Researcher: The binder covers a mostly helical surface, a mix of hydrophobic and charged side chains, on an antitoxin VbhA domain-containing protein from Pseudomonadaceae.

The target sequence is: MTGTQVRQQLLEAEARTWLRKGYTSPERIEELREFIGKKRGSAAVEQLVEEMRRQWGRRRDWLTPGGDGA

The starting design, a 93-residue minibinder, is: DEEEELEAGSELYNILKILKAIANAYSENLSSSVFEAIKSGDKKAKRKFNRFNKIRERFDKLADKIENGEITDPKELKKVAKKMIKAVEKALQ

The two are predicted to dock like this:
């Protein structure tokens, strides 16, 4: 397991967690930029937001086991 | 050689599980309500945010060291990860 693979898996896990919390709208994404970006830097938060976009596009692979919470 | 390499791989996998749990805990414990409370001057919310940001900093530094090859010994990684778990547990109190 390489360091790049580890970082990608950690980024993926974080992104999925924010998406599960409902961070799927422009307003919620701006909250992440404002609060998280201020502490972690704009590059880190944009990397997170881009990963969230990717994970949202493939959400059928990981998100809903049942979907009854619709 | 092979058995030591295999056991090292298992240790790294377990450490990755721990690091993922820390990443999840950070995100799980911050929210719009925490952010709004901070804007309103709520000191408890600000303290919570600061605690998790410090944990996030330690997490980022560890991830950087793994990515850069500065830490490759699974025993050292396990020791660091255990310290981070305790820091998360304290932050959740």
């Amino acid at each position: 397991m390489t360091g790049t693979q580890v970082r990608q898996q950690l980024l993926e896990a974080e992104a999925r967690t924010w998406l599960r919390k409902g961070y799927t709208s422009p307003e919620r994404i701006e909250e992440l930029r404002e609060f998280i970006g201020k502490k972690r830097g704009s590059a880190a938060v944009e990397q997170l937001v881009e990963e969230m976009r990717r994970q949202w596009g493939r959400r059928r692979d990981w998100l809903t086991p049942g979907g009854d919470g619709a | 050689d092979e058995e030591e390499e295999l056991e090292a791989g298992s240790e790294l996998y377990n450490i990755l599980k721990i690091l993922k749990a820390i990443a999840n805990a950070y995100s799980e414990n911050l929210s719009s309500s925490v952010f709004e409370a901070i804007k309103s001057g709520d000191k408890k919310a600000k303290r919570k945010f600061n605690r998790f940001n410090k944990i996030r900093e330690r997490f980022d530094k560890l991830a950087d060291k793994i990515e850069n090859g500065e830490i490759t010994d699974p025993k050292e990684l396990k020791k660091v990860a255990k310290k981070m778990i305790k820091a998360v547990e304290k932050a959740l109190q």

Modeller: All structures and outcomes here are computed predictions, and none is measured. Each step is compared with the parent sequence, the best design up to that point.

Researcher: In the binder's first helix, L30 grazes target W18 and K21. What does L30H do?

Modeller: Predicted binding is improved, and H30 enters the parent sequence. It only brushes target I36, so its direct contacts offer little explanation.

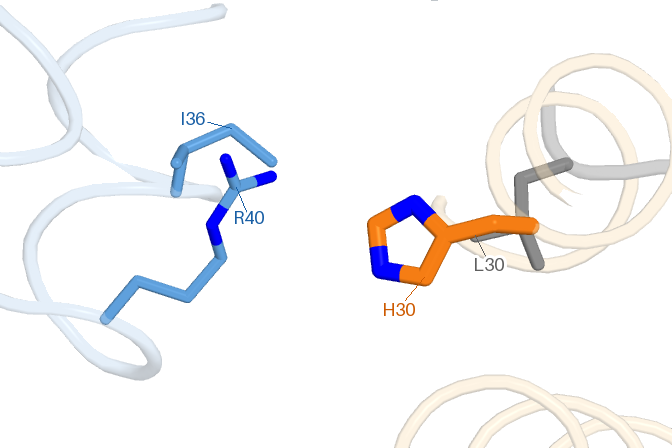
L30H near target I36 and R40, with the old side chain gray, the new one orange and target residues blue. Only one of the repeated predictions is pictured each time, with dashes for its possible hydrogen bonds; only those that persist from model to model count as bonds in the text.

Researcher: Binder A23 touches target L10, and F59, in the second helix, touches target V6 and L10. What about A23Q/F59I?

Modeller: Predicted affinity is lower, so both are dropped. Q23 still meets L10, but I59 loses V6 and hardly reaches L10. Poorer hydrophobic coverage may contribute, though either replacement could be responsible.

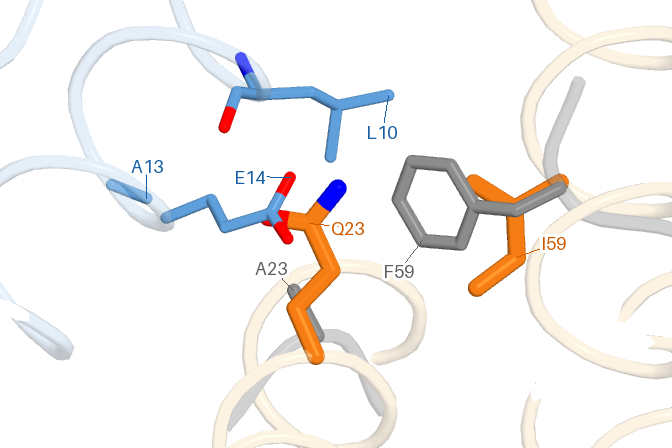
A23Q/F59I with target L10, A13 and E14.

Researcher: Binder I66 rests against target M1, T2 and G3. How does I66H fare?

Modeller: It is expected to reduce affinity sharply and is rejected. No reliable binding arrangement emerges. A polar ring probably suits this close contact less well than an aliphatic side chain.

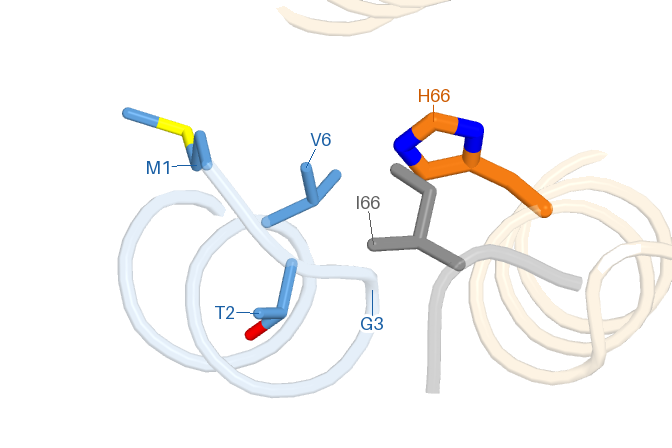
I66H with target M1, T2, G3 and V6.

Researcher: N53, in the binder's second helix, has no stable partner on the target. And N53D?

Modeller: Predicted affinity is higher, and D53 is kept. It has no lasting contact either, and binder R56 loses its salt bridge to target E14, so the contacts leave the gain unexplained.

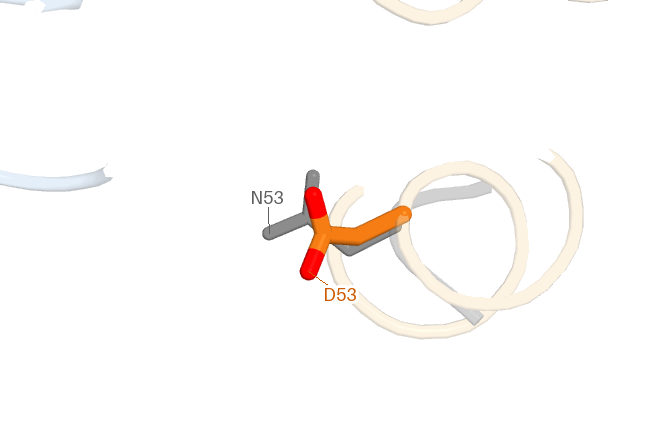
N53D, with no target residue close enough to draw.

Researcher: Binder F59 covers target V6 and L10, while nearby L62 skims V6. What happens with F59A/L62D?

Modeller: The pair is predicted to be very harmful and is discarded. The complex can no longer be modelled with confidence. Removing the ring and putting a charge near a hydrophobic patch could both hurt.

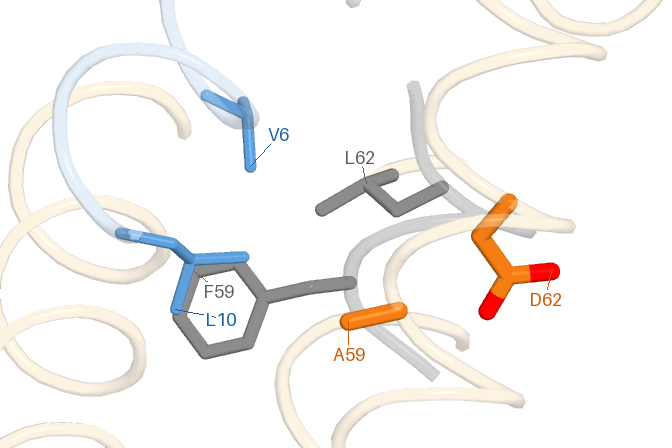
F59A/L62D with target V6 and L10.

Researcher: What about F59M alone, at that same contact with target V6 and L10?

Modeller: Predicted binding is reduced, so F59 stays. Methionine holds L10 but loses V6. Every replacement here removes the ring, suggesting that its broad face covers the patch better.

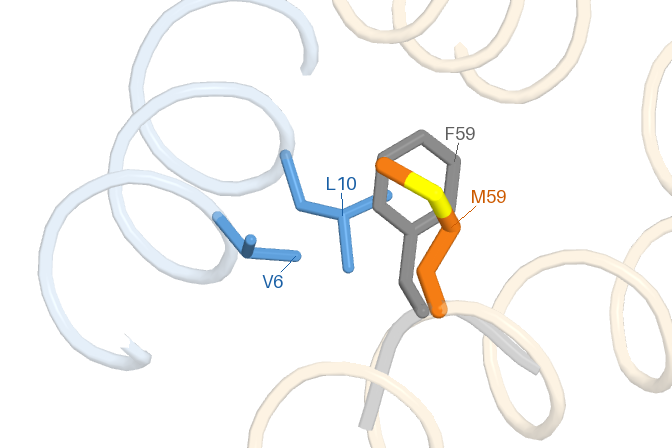
F59M with target V6 and L10.

Researcher: In the first helix, binder S27 touches target T17 and hydrogen-bonds to the target's E14 backbone. Binder F35 meets target Y23 and the target's own F35. What does S27A/F35I do?

Modeller: It is expected to enhance affinity, and both join the parent sequence. A27 sits against target A13 and T17, I35 against target W18, K21 and Y23, and binder A37 now reaches target F35. A closer nonpolar fit is plausible, but neither replacement can be credited alone.

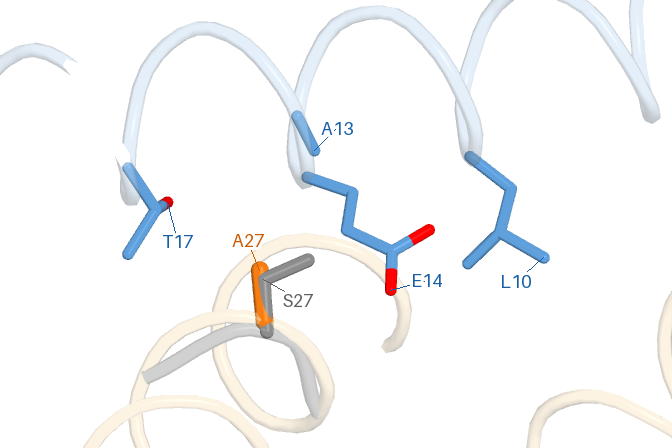
S27A with target L10, A13, E14 and T17.

Researcher: Binder L16 and L19 both touch target M1, and L16 has a backbone hydrogen bond with target Q9. How about L16I/L19V?

Modeller: The pair is predicted to be harmful, so the leucines remain. Both new residues touch M1 and V19 adds Q9, but binder residues 16 and 20 lose their hydrogen bonds to Q9. Beta-branched side chains are less favorable in helices, which may disturb the fit.

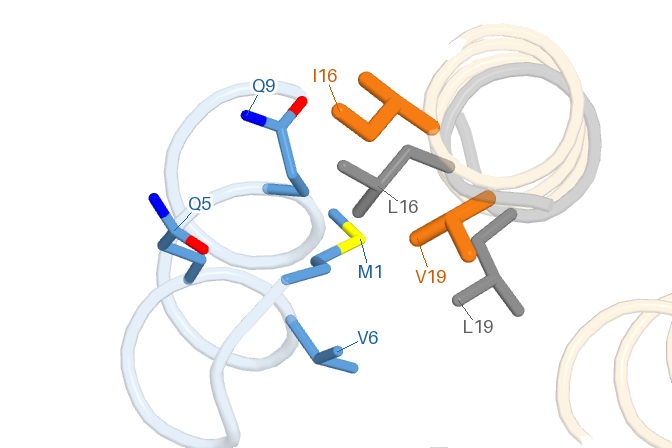
L16I/L19V with target M1, Q5, V6 and Q9.

Researcher: Binder L19 lies against target M1, and binder E28 forms a salt bridge with target K21. What follows from L19F/E28N?

Modeller: Predicted binding is essentially unchanged, and the parent sequence stands. F19 keeps M1, while N28 and binder S31 and S32 hydrogen-bond with K21, perhaps compensating for the salt bridge.

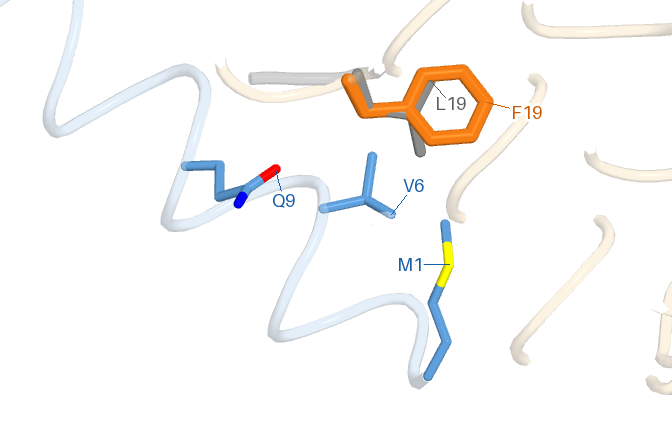
L19F with target M1, V6 and Q9.

Researcher: Binder S31 nestles against target W18 and K21. What of S31A?

Modeller: It is predicted to be harmless, but is not adopted. Alanine keeps both contacts, so the hydroxyl seems dispensable.

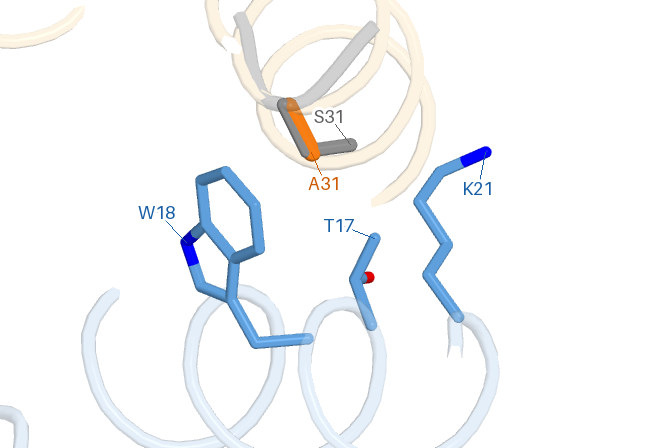
S31A with target T17, W18 and K21.

Researcher: Binder H30 now lightly touches target E14, I36 and R40, and A63, in the second helix, fits against target G3, V6 and R7. What does H30Y/A63F do?

Modeller: Predicted affinity is much lower, and both are rejected. Y30 keeps the same faint contacts. F63 meets R7 and target L10 but loses G3 and V6, and binder F59 also loses V6. The bulk at 63 may wedge the helices apart, although Y30 cannot be excluded.

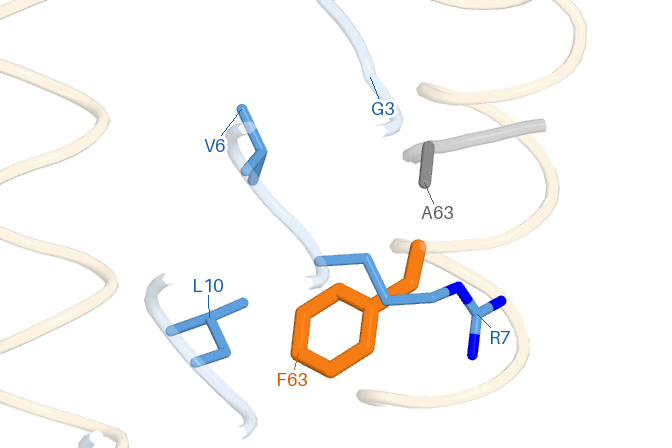
A63F with target G3, V6, R7 and L10.

Researcher: Binder K20 has a backbone hydrogen bond with target Q9. And K20E?

Modeller: Predicted affinity is about the same, so K20 stays. Glutamate only grazes Q9, suggesting that neither that bond nor the positive charge is essential.

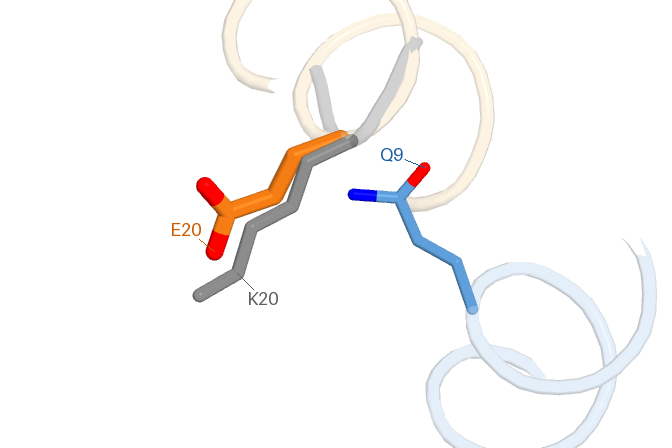
K20E with target Q9.

Researcher: Binder D53 now just brushes target R40. How does D53Q compare?

Modeller: Predicted binding is roughly unchanged, and D53 is retained. Glutamine rests against R40, and binder R56 regains its salt bridge to target E14. A negative charge at 53 is apparently not required.

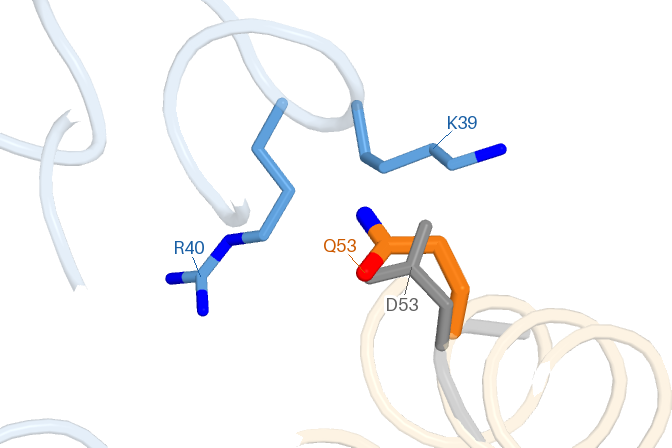
D53Q with target K39 and R40.

Researcher: In the second helix, binder F49 touches target F35 and K39, while binder E67 touches target G3 and forms a salt bridge with target R7. What about F49Y/E67R?

Modeller: Together they are predicted to be harmless, with no gain to carry forward. Y49 preserves both contacts, while R67 puts a positive charge near R7. That may be tolerable because exposed, flexible side chains can move apart.

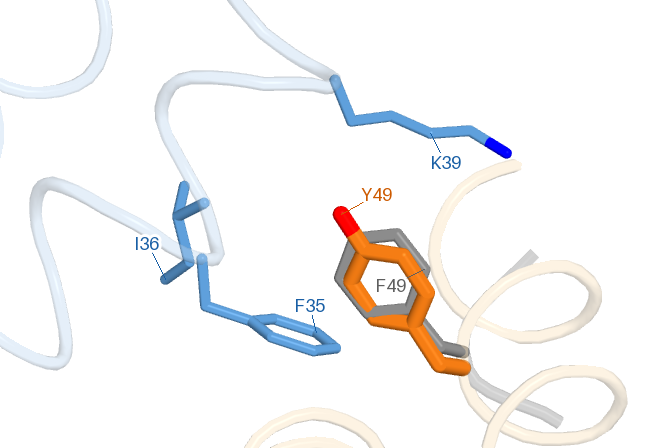
F49Y with target F35, I36 and K39.

Researcher: Binder F49 still meets target F35 and K39, and binder D60 has a salt bridge to target R7. What does F49L/D60F do?

Modeller: The pair is predicted to be helpful and enters the parent sequence. L49 keeps only target F35, while F60 lies against target R7 and L10. Extending the hydrophobic cover beside binder F59 may outweigh the lost salt bridge, but the two replacements are not separated.

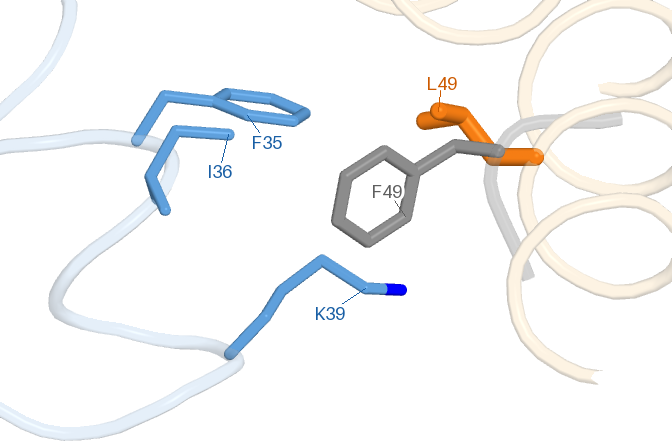
F49L with target F35, I36 and K39.

Researcher: E57, in the binder's second helix, makes no persistent target contact. And E57A?

Modeller: Predicted affinity holds about level, and E57 stays. Alanine finds no partner either, as fits a position outside the interface.

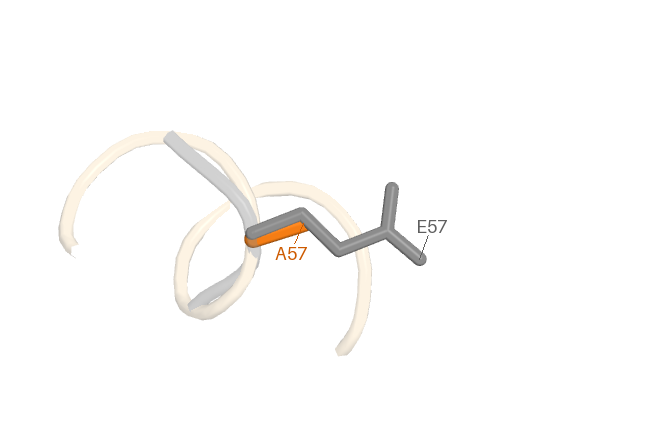
E57A, with no target residue close enough to draw.

Researcher: Binder E67 touches target G3 and pairs with target R7. What does E67N do?

Modeller: Predicted binding is much the same, so E67 remains. Asparagine still touches G3 and hydrogen-bonds to its backbone. Since arginine is also tolerated here, the salt bridge seems to add little.

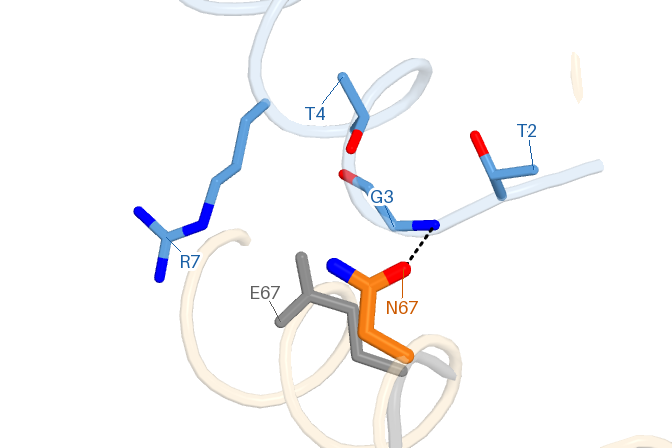
E67N with target T2, G3, T4 and R7.

Researcher: Which design is best overall?

Modeller: The one carrying S27A/L30H/F35I/F49L/N53D/D60F. Its predicted binding is greatly improved over the start, and its interface is modelled with confidence.

Its sequence is: DEEEELEAGSELYNILKILKAIANAYAENHSSSVIEAIKSGDKKAKRKLNRFDKIRERFFKLADKIENGEITDPKELKKVAKKMIKAVEKALQ

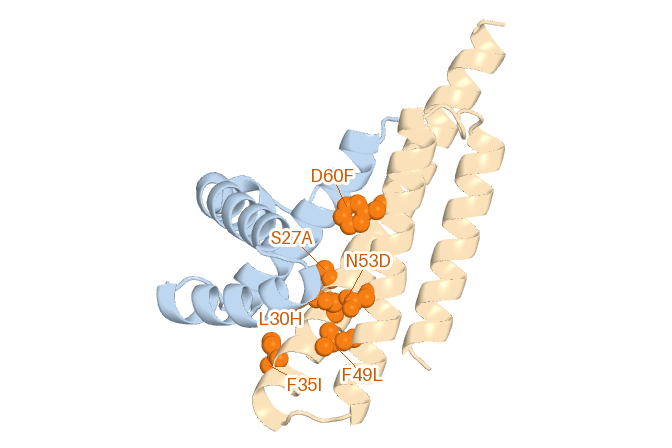
The final complex, with the target pale blue, the binder pale orange and side chains that differ from the start as orange spheres.

Researcher: What does this target want from a binder?

Modeller: The predictions favor close nonpolar contact along the target's N-terminal stretch. That means an aliphatic binder I66 against target M1, T2 and G3, and an aromatic binder F59 over target L10. Evidence from paired replacements also supports a small residue at binder 63, a ring at 60 against target R7 and L10, and keeping the leucine pair at 16 and 19 by target M1.

Further along, they favor binder A27 against target A13 and T17 together with I35 against target W18 and Y23, and a hydrophobic residue at 49 against target F35. Histidine at binder 30 and aspartate or glutamine at 53 do well, for unclear reasons. Charge at binder 20, 57 and 67 appears to matter little.

They disfavor histidine at binder 66 and losing the ring at 59. Less certainly, since these come in pairs, they argue against bulk at 63, a charge at 62, and beta-branching at both 16 and 19.